# Reading a nanobody interface with a CdiA nuclease domain

The target is a tRNA nuclease CdiA C-terminal domain: MAQSKHDVKVKEKANSLKRQGWKVKADVKGYDRPDPIGKYKRIPDIQAEKAGARKIIEVETKDTMKRDKKQHETFRRSAAHRKRTSFEIEEV

The starting nanobody is: QVQLVESGGGLVQAGGSLRLSCAASGFDFTYTNRAWYRQAPGKEREWVAAISGGGYTAKYADSVKGRFTISRDNAKNTVYLQMNSLKPEDTAVYYCYVEYYDGYWGQGTQVTVSA

A model of the two together, with the target as the first chain:
């Protein structure tokens, strides 16, 4: 089955976090689905939790970085308002 | 130019069903997040459902869970909202939304559910 470069990278990152002991939700086959965030109910690529720490992770290409700026602002704001929470961008 | 065109609205009796469509054009919206919102007279626009760019994640407002289903057909650049077991409280103008740059809204389609 063919997968986009984006989906392959999301899967690889989710798998890596799971191996590191994080509880992972991800927008790819084989994972529990992420929860929407903010007023516009934006769906992140990856959410992870471990021992009270939280990560919100987006996978972007150079071409999609500007396209998704509003989404990034939402996730960055959400992370800033929650303790022990980070927002990260994984570039492919 | 980005255009989002909703269709499929109308008048239906309580308990009935409608299927809304949102055809997008102007750019390739494959792998963008899409959503449906609604606005009843005198109320703020409220989120109804969202589907992820990958299509693996669909999420719903509590008020519509189990009754509405969001789906997408990337070949047609179209998102759907299947609305079952409709209630008078579902009466609203329904808007589609795409997470593309600052976001784009359709013109809306009226759904009216009579008792």
């Amino acid at each position: 089955m063919a997968q986009s470069k984006h989906d392959v990278k999301v899967k690889e990152k989710a798998n890596s976090l799971k191996r590191q002991g994080w509880k992972v939700k991800a927008d790819v086959k084989g994972y529990d689905r992420p929860d929407p965030i903010g007023k516009y109910k934006r769906i992140p690529d990856i959410q992870a939790e471990k021992a009270g720490a939280r990560k919100i992770i987006e996978v972007e290409t150079k071409d999609t970085m500007k396209r998704d700026k509003k989404q990034h602002e939402t996730f960055r704001r959400s992370a800033a308002h929650r303790k022990r929470t980070s927002f990260e961008i994984e570039e492919v | 130019q980005v255009q989002l065109v909703e269709s499929g609205g109308g008048l239906v009796q309580a308990g009935g069903s409608l299927r809304l469509s949102c055809a997008a054009s102007g750019f390739d919206f494959t792998y963008t997040n899409r959503a449906w919102y609604r606005q009843a007279p005198g109320k703020e626009r409220e989120w109804v459902a969202a589907i992820s760019g990958g299509g693996y994640t669909a999420k719903y407002a509590d008020s519509v869970k189990g009754r509405f289903t969001i789906s997408r057909d990337n070949a047609k650049n179209t998102v759907y909202l299947q609305m079952n077991s409709l209630k008078p409280e579902d009466t609203a103008v329904y808007y589609c939304y795409v997470e593309y740059y600052d976001g784009y809204w359709g013109q809306g389609t009226q759904v009216t559910v009579s008792a």

The site spans target loops from Asp27 to Ile43 and a helix carrying Lys66, Arg67, Lys70 and Gln71. Both chains are numbered sequentially, without an antibody scheme. All structures and changes in binding here are computed, not measured. Each mutant is built on the best binder so far, the working design, and compared with it.

## Y31G

Binder Tyr31, in CDR1, only grazes target Arg67. Is Y31G predicted to improve binding, or is it a liability?

It improves predicted binding greatly and becomes the working design. Gly31 hydrogen-bonds to Arg67 through its backbone, perhaps because a smaller, more flexible residue lets the loop settle.

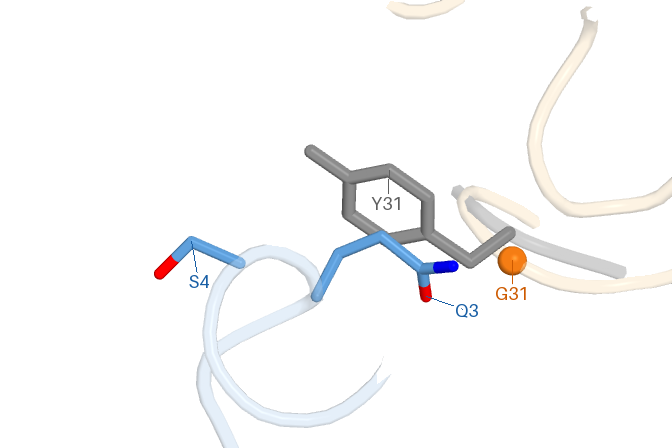
Y31G with target Gln3 and Ser4, showing the old side chain in gray, the new residue in orange and target residues in blue. The close-ups each come from a single predicted structure, whose polar contacts are dashed; the text counts only contacts that most of the models share.

## D28N+G54S+E99T+G103D

Binder Asp28 and Gly103 lack steady contacts, Gly54's backbone bonds to target Asp27, and Glu99 engages target Arg42 and Gln71. Are these substitutions likely to reinforce the interaction?

Yes, it is likely reinforced, and all four carry forward. Ser54 hydrogen-bonds to Asp27 and Thr99 to Arg42, while Asp103 forms salt bridges with target Arg42 and Lys70. An acid plausibly suits that basic pair, though no substitution is tested alone.

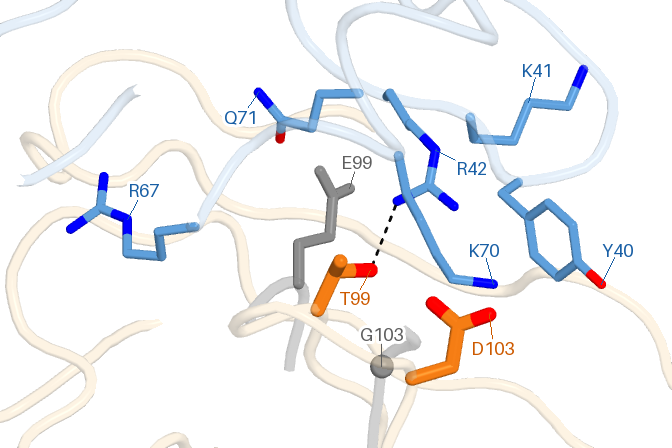
E99T+G103D with target Arg42, Lys70 and Gln71.

## G31A

Binder Gly31 meets target Arg67 through its backbone. Does G31A undermine what the working design is predicted to do well?

Yes, it undermines it, so glycine stays. The hydrogen bond survives, leaving contacts unable to explain the loss. The loop may need glycine's flexibility or small size.

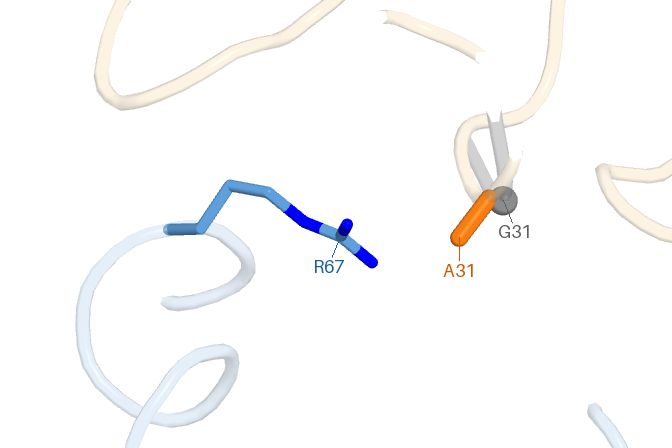
G31A with target Arg67.

## Y56K

In CDR2, binder Tyr56 lies against target Asp27, Val28, Lys29 and Arg33. After Y56K, is the binder expected to attach better?

No, it is expected to attach less well, and tyrosine stays. Lys56 gains a salt bridge with target Asp7 but loses the packing on Lys29 and Arg33. A broad ring seems worth more here than a charge pair.

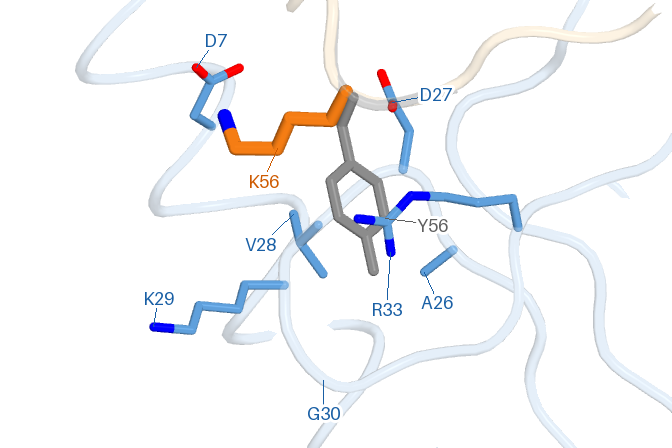
Y56K with target Asp7, Asp27, Val28, Lys29 and Arg33.

## F29L+T32V+N33Q

In CDR1, Phe29 has no steady partner, Thr32 rests on target Arg67, and Asn33 hydrogen-bonds to target Gln71 and the Ile43 backbone. Do these substitutions help predicted binding or hurt it?

They help, giving a new working design. Val32 still rests on Arg67, although Gly31 loses its bond there. Binder Gln33 bonds to the backbones of target Lys41 and Ile43 and packs against Arg42 and Ile43. Its longer reach may contribute, but the three share the credit.

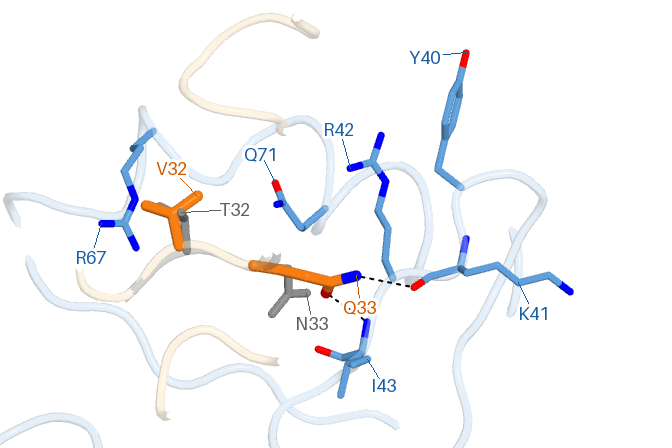
T32V+N33Q with target Lys41, Arg42, Ile43 and Arg67.

## T30G+R34M+A58M

Binder Thr30 brushes target Arg67, while Arg34 and Ala58 have no steady partners. Is this mutant likely to strengthen the interaction?

No, it is likely left as is, and the working design stands. Gly30 and Met58 only skim the target and Met34 has no steady contact, suggesting these positions are peripheral.

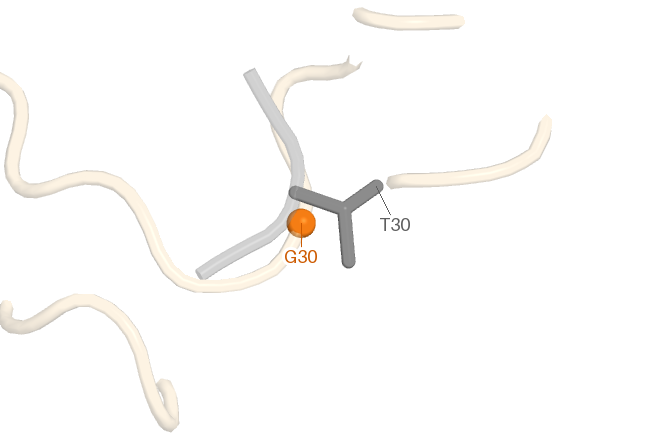
T30G, with no target residue near enough to draw.

## S54K+Y56E+T57L+T99D

Binder Ser54, Tyr56 and Thr57 all contact target Asp27, and Thr99 bonds to target Arg42. Do these substitutions undercut the working design's predicted binding?

Yes, severely, and they are dropped. No reliable bound arrangement emerges. Losing three side chains that suit the Asp27 loop is a plausible cause.

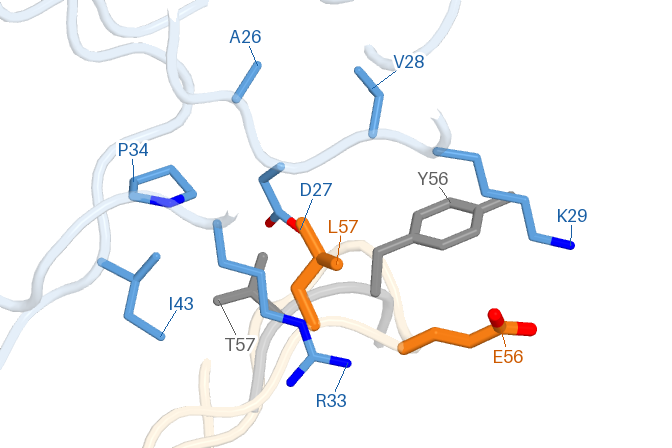
Y56E+T57L with target Asp27, Val28, Lys29 and Arg33.

## Y56D+T57I+Y97Q+D102E

Binder Tyr56 and Thr57 hold the target's Asp27 loop, Tyr97 contacts target Tyr40 and Arg42, and Asp102 grazes target Lys70. Would you expect this mutant to attach better?

No, predicted attachment is far poorer, and it is discarded. Asp56 sits near the like charge of Asp27, Ile57 loses threonine's hydrogen bonds, and Gln97 no longer bonds to Arg42. Any of these could contribute.

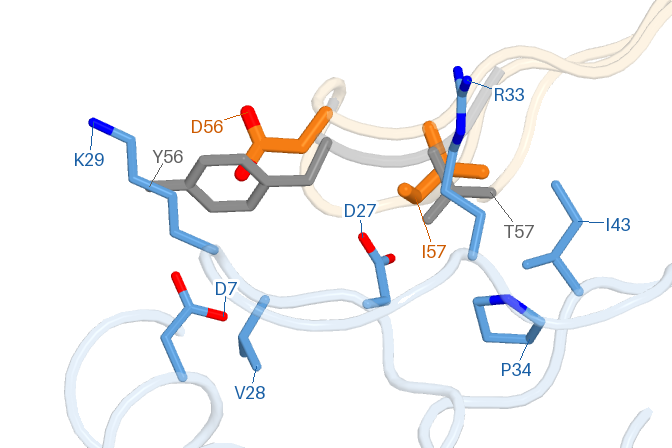
Y56D+T57I with target Asp27, Arg33 and Ile43.

## D102L

Binder Asp102, in CDR3, has only a glancing contact with target Lys70. Is D102L a predicted gain or a liability?

Neither; it is about neutral and is not kept. Leucine is just as marginal a contact, so the charge here seems dispensable.

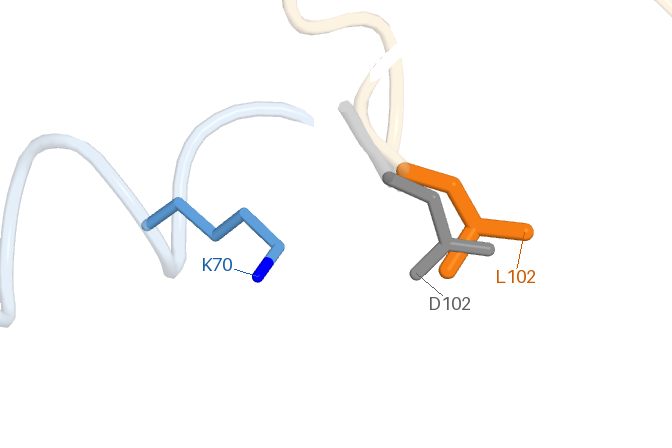
D102L with target Lys70.

## Q33F+T57Q+Y100Q

Binder Gln33 bonds to the target's backbone, Thr57 bonds to target Asp27, and Tyr100 leans on target Arg67. Is the interaction likely to be reinforced by replacing all three?

No, it is likely badly undermined, and the mutant is set aside. It has no dependable modelled placement, perhaps because three separate footholds change together.

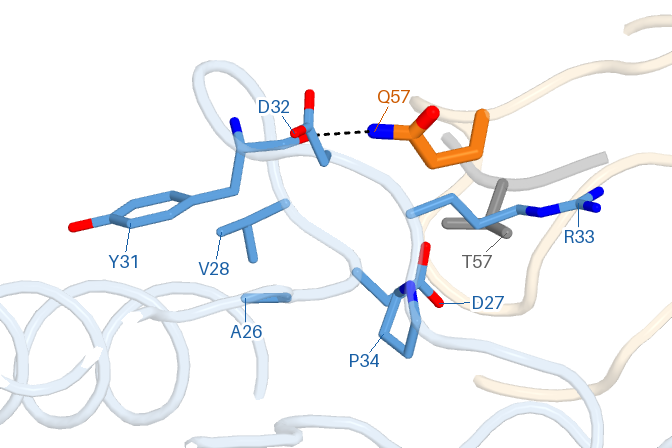
T57Q with target Asp27, Arg33 and Pro34.

## I51F

Binder Ile51, in CDR2, makes scant contact with target Ile43. Does I51F erode the working design's predicted hold?

Yes, it erodes it, so isoleucine stays. Phenylalanine touches Ile43 just as lightly, and the contacts offer no explanation.

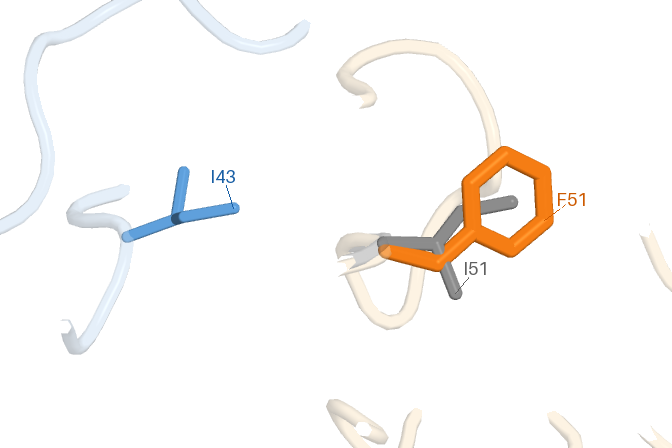
I51F with target Ile43.

## G31T+S52R+K59W

Binder Gly31 now only skims target Arg67, Ser52 hydrogen-bonds to target Asp27, and Lys59 pairs with target Asp35. Is the binder predicted to attach better after these substitutions?

No, much less well, and none is kept. Thr31 bonds to Arg67, Arg52 forms salt bridges with target Asp27 and Asp45, and Trp59 covers target Pro34 to Pro36. Losing glycine or the Asp35 salt bridge may outweigh these additions.

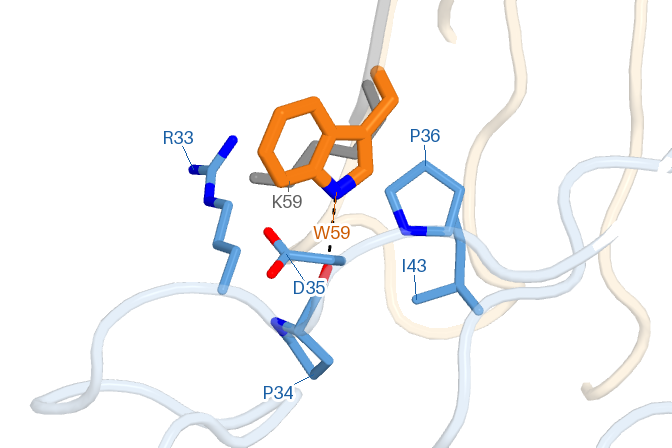
K59W with target Pro34, Asp35, Pro36 and Ile43.

## T57W+K59I+Y97D+Y101W

Binder Thr57 engages target Asp27, Lys59 target Asp35, Tyr97 target Tyr40 and Arg42, and Tyr101 target Lys66 and Arg67. Does this set improve predicted binding, or is it a liability?

It is a large liability and is rejected. The binder shifts, positions 57 and 59 lose their polar bonds, Asp97 has no steady partner, and Trp101 only grazes Arg67. The damage appears spread across the interface.

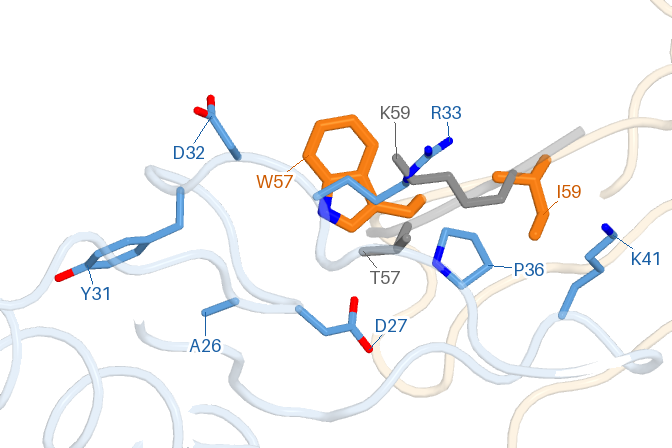
T57W+K59I with target Asp27, Asp32, Arg33 and Pro36.

## V32T+S54G+T99D+D103E

Binder Val32 rests on target Arg67 and Ser54 bonds to target Asp27, while Thr99 and Asp103 both engage target Arg42 and Lys70. Is this mutant likely to reinforce the interaction?

No, it likely weakens it and is not adopted. Asp99 forms a salt bridge with Arg42, but Glu103 pairs only with Lys70, and binder Tyr97 loses its Arg42 bond. Placement may matter more than total negative charge.

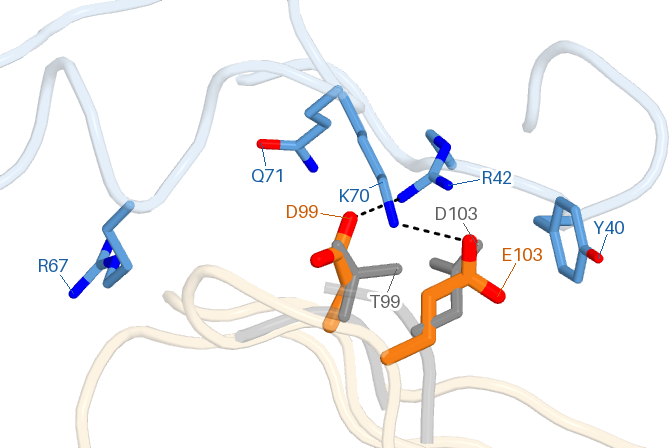
T99D+D103E with target Arg42, Lys70 and Gln71.

## V32Y+Q33T+Y101F

Binder Val32 and Tyr101 contact target Arg67, and Gln33 bonds to the backbones of target Lys41 and Ile43. Do these substitutions undermine the working design's predicted binding?

Yes, greatly, so they are dropped. Phe101 keeps tyrosine's contacts and Tyr32 still meets Arg67, but Thr33 loses both backbone bonds. Its short reach is a suspect, though untested alone.

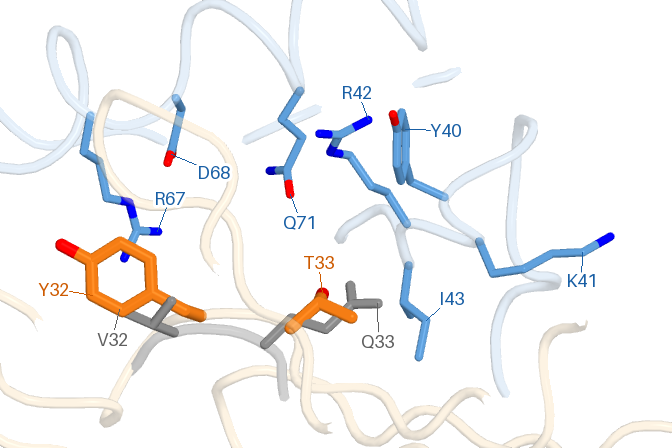
V32Y+Q33T with target Lys41, Arg42, Ile43 and Arg67.

## T57K

Binder Thr57 bonds to target Asp27 through both backbone and side chain, and nestles against target Arg33, Pro34 and Ile43. Would you expect better attachment after T57K?

No, predicted attachment is far worse, and threonine stays. No convincing complex emerges. As every replacement here accompanies a large loss, the spot probably needs threonine's compact shape and hydroxyl.

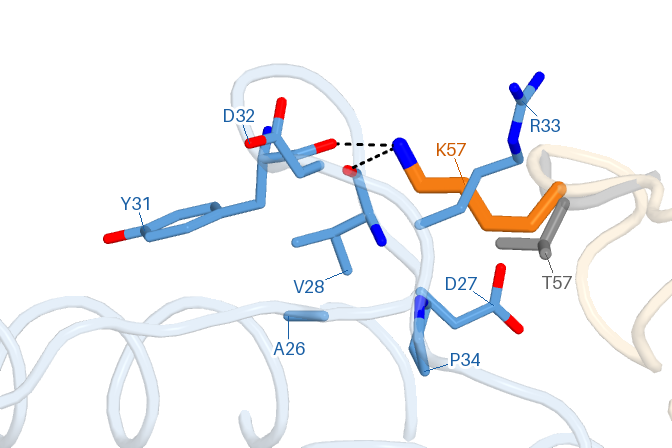
T57K with target Asp27, Arg33 and Pro34.

## What the target wants

The best design combines Y31G, D28N+G54S+E99T+G103D and F29L+T32V+N33Q, and its predicted binding far exceeds the starting nanobody's: QVQLVESGGGLVQAGGSLRLSCAASGFNLTGVQRAWYRQAPGKEREWVAAISGSGYTAKYADSVKGRFTISRDNAKNTVYLQMNSLKPEDTAVYYCYVTYYDDYWGQGTQVTVSA

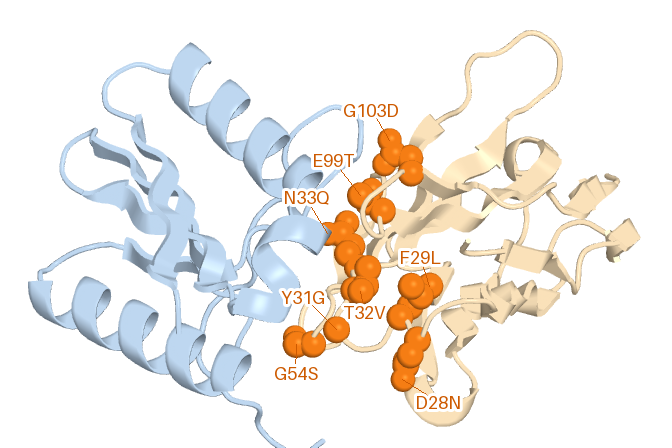
The final complex, with the target pale blue, the binder pale orange and side chains differing from the start as orange spheres.

The predictions favor small hydroxyl side chains at binder positions 52, 54 and especially 57 to bond with target Asp27, a tyrosine at 56 to cover that loop, and Lys59 opposite target Asp35. Along the target's Tyr40 to Ile43 stretch, they favor binder Gln33 for backbone bonds, supported by Tyr37, Trp47 and Tyr97. Binder Thr99 and Asp103 suit target Arg42 and Lys70, while Val32, Tyr100 and Tyr101 pack on target Arg67. Many of these preferences rest on combined substitutions or on modelled contacts alone.

Single substitutions argue against adding a side chain at binder position 31, phenylalanine at 51, or lysine at 56 or 57. Extra salt bridges are not predicted to pay when they come at the cost of existing packing and hydrogen bonds.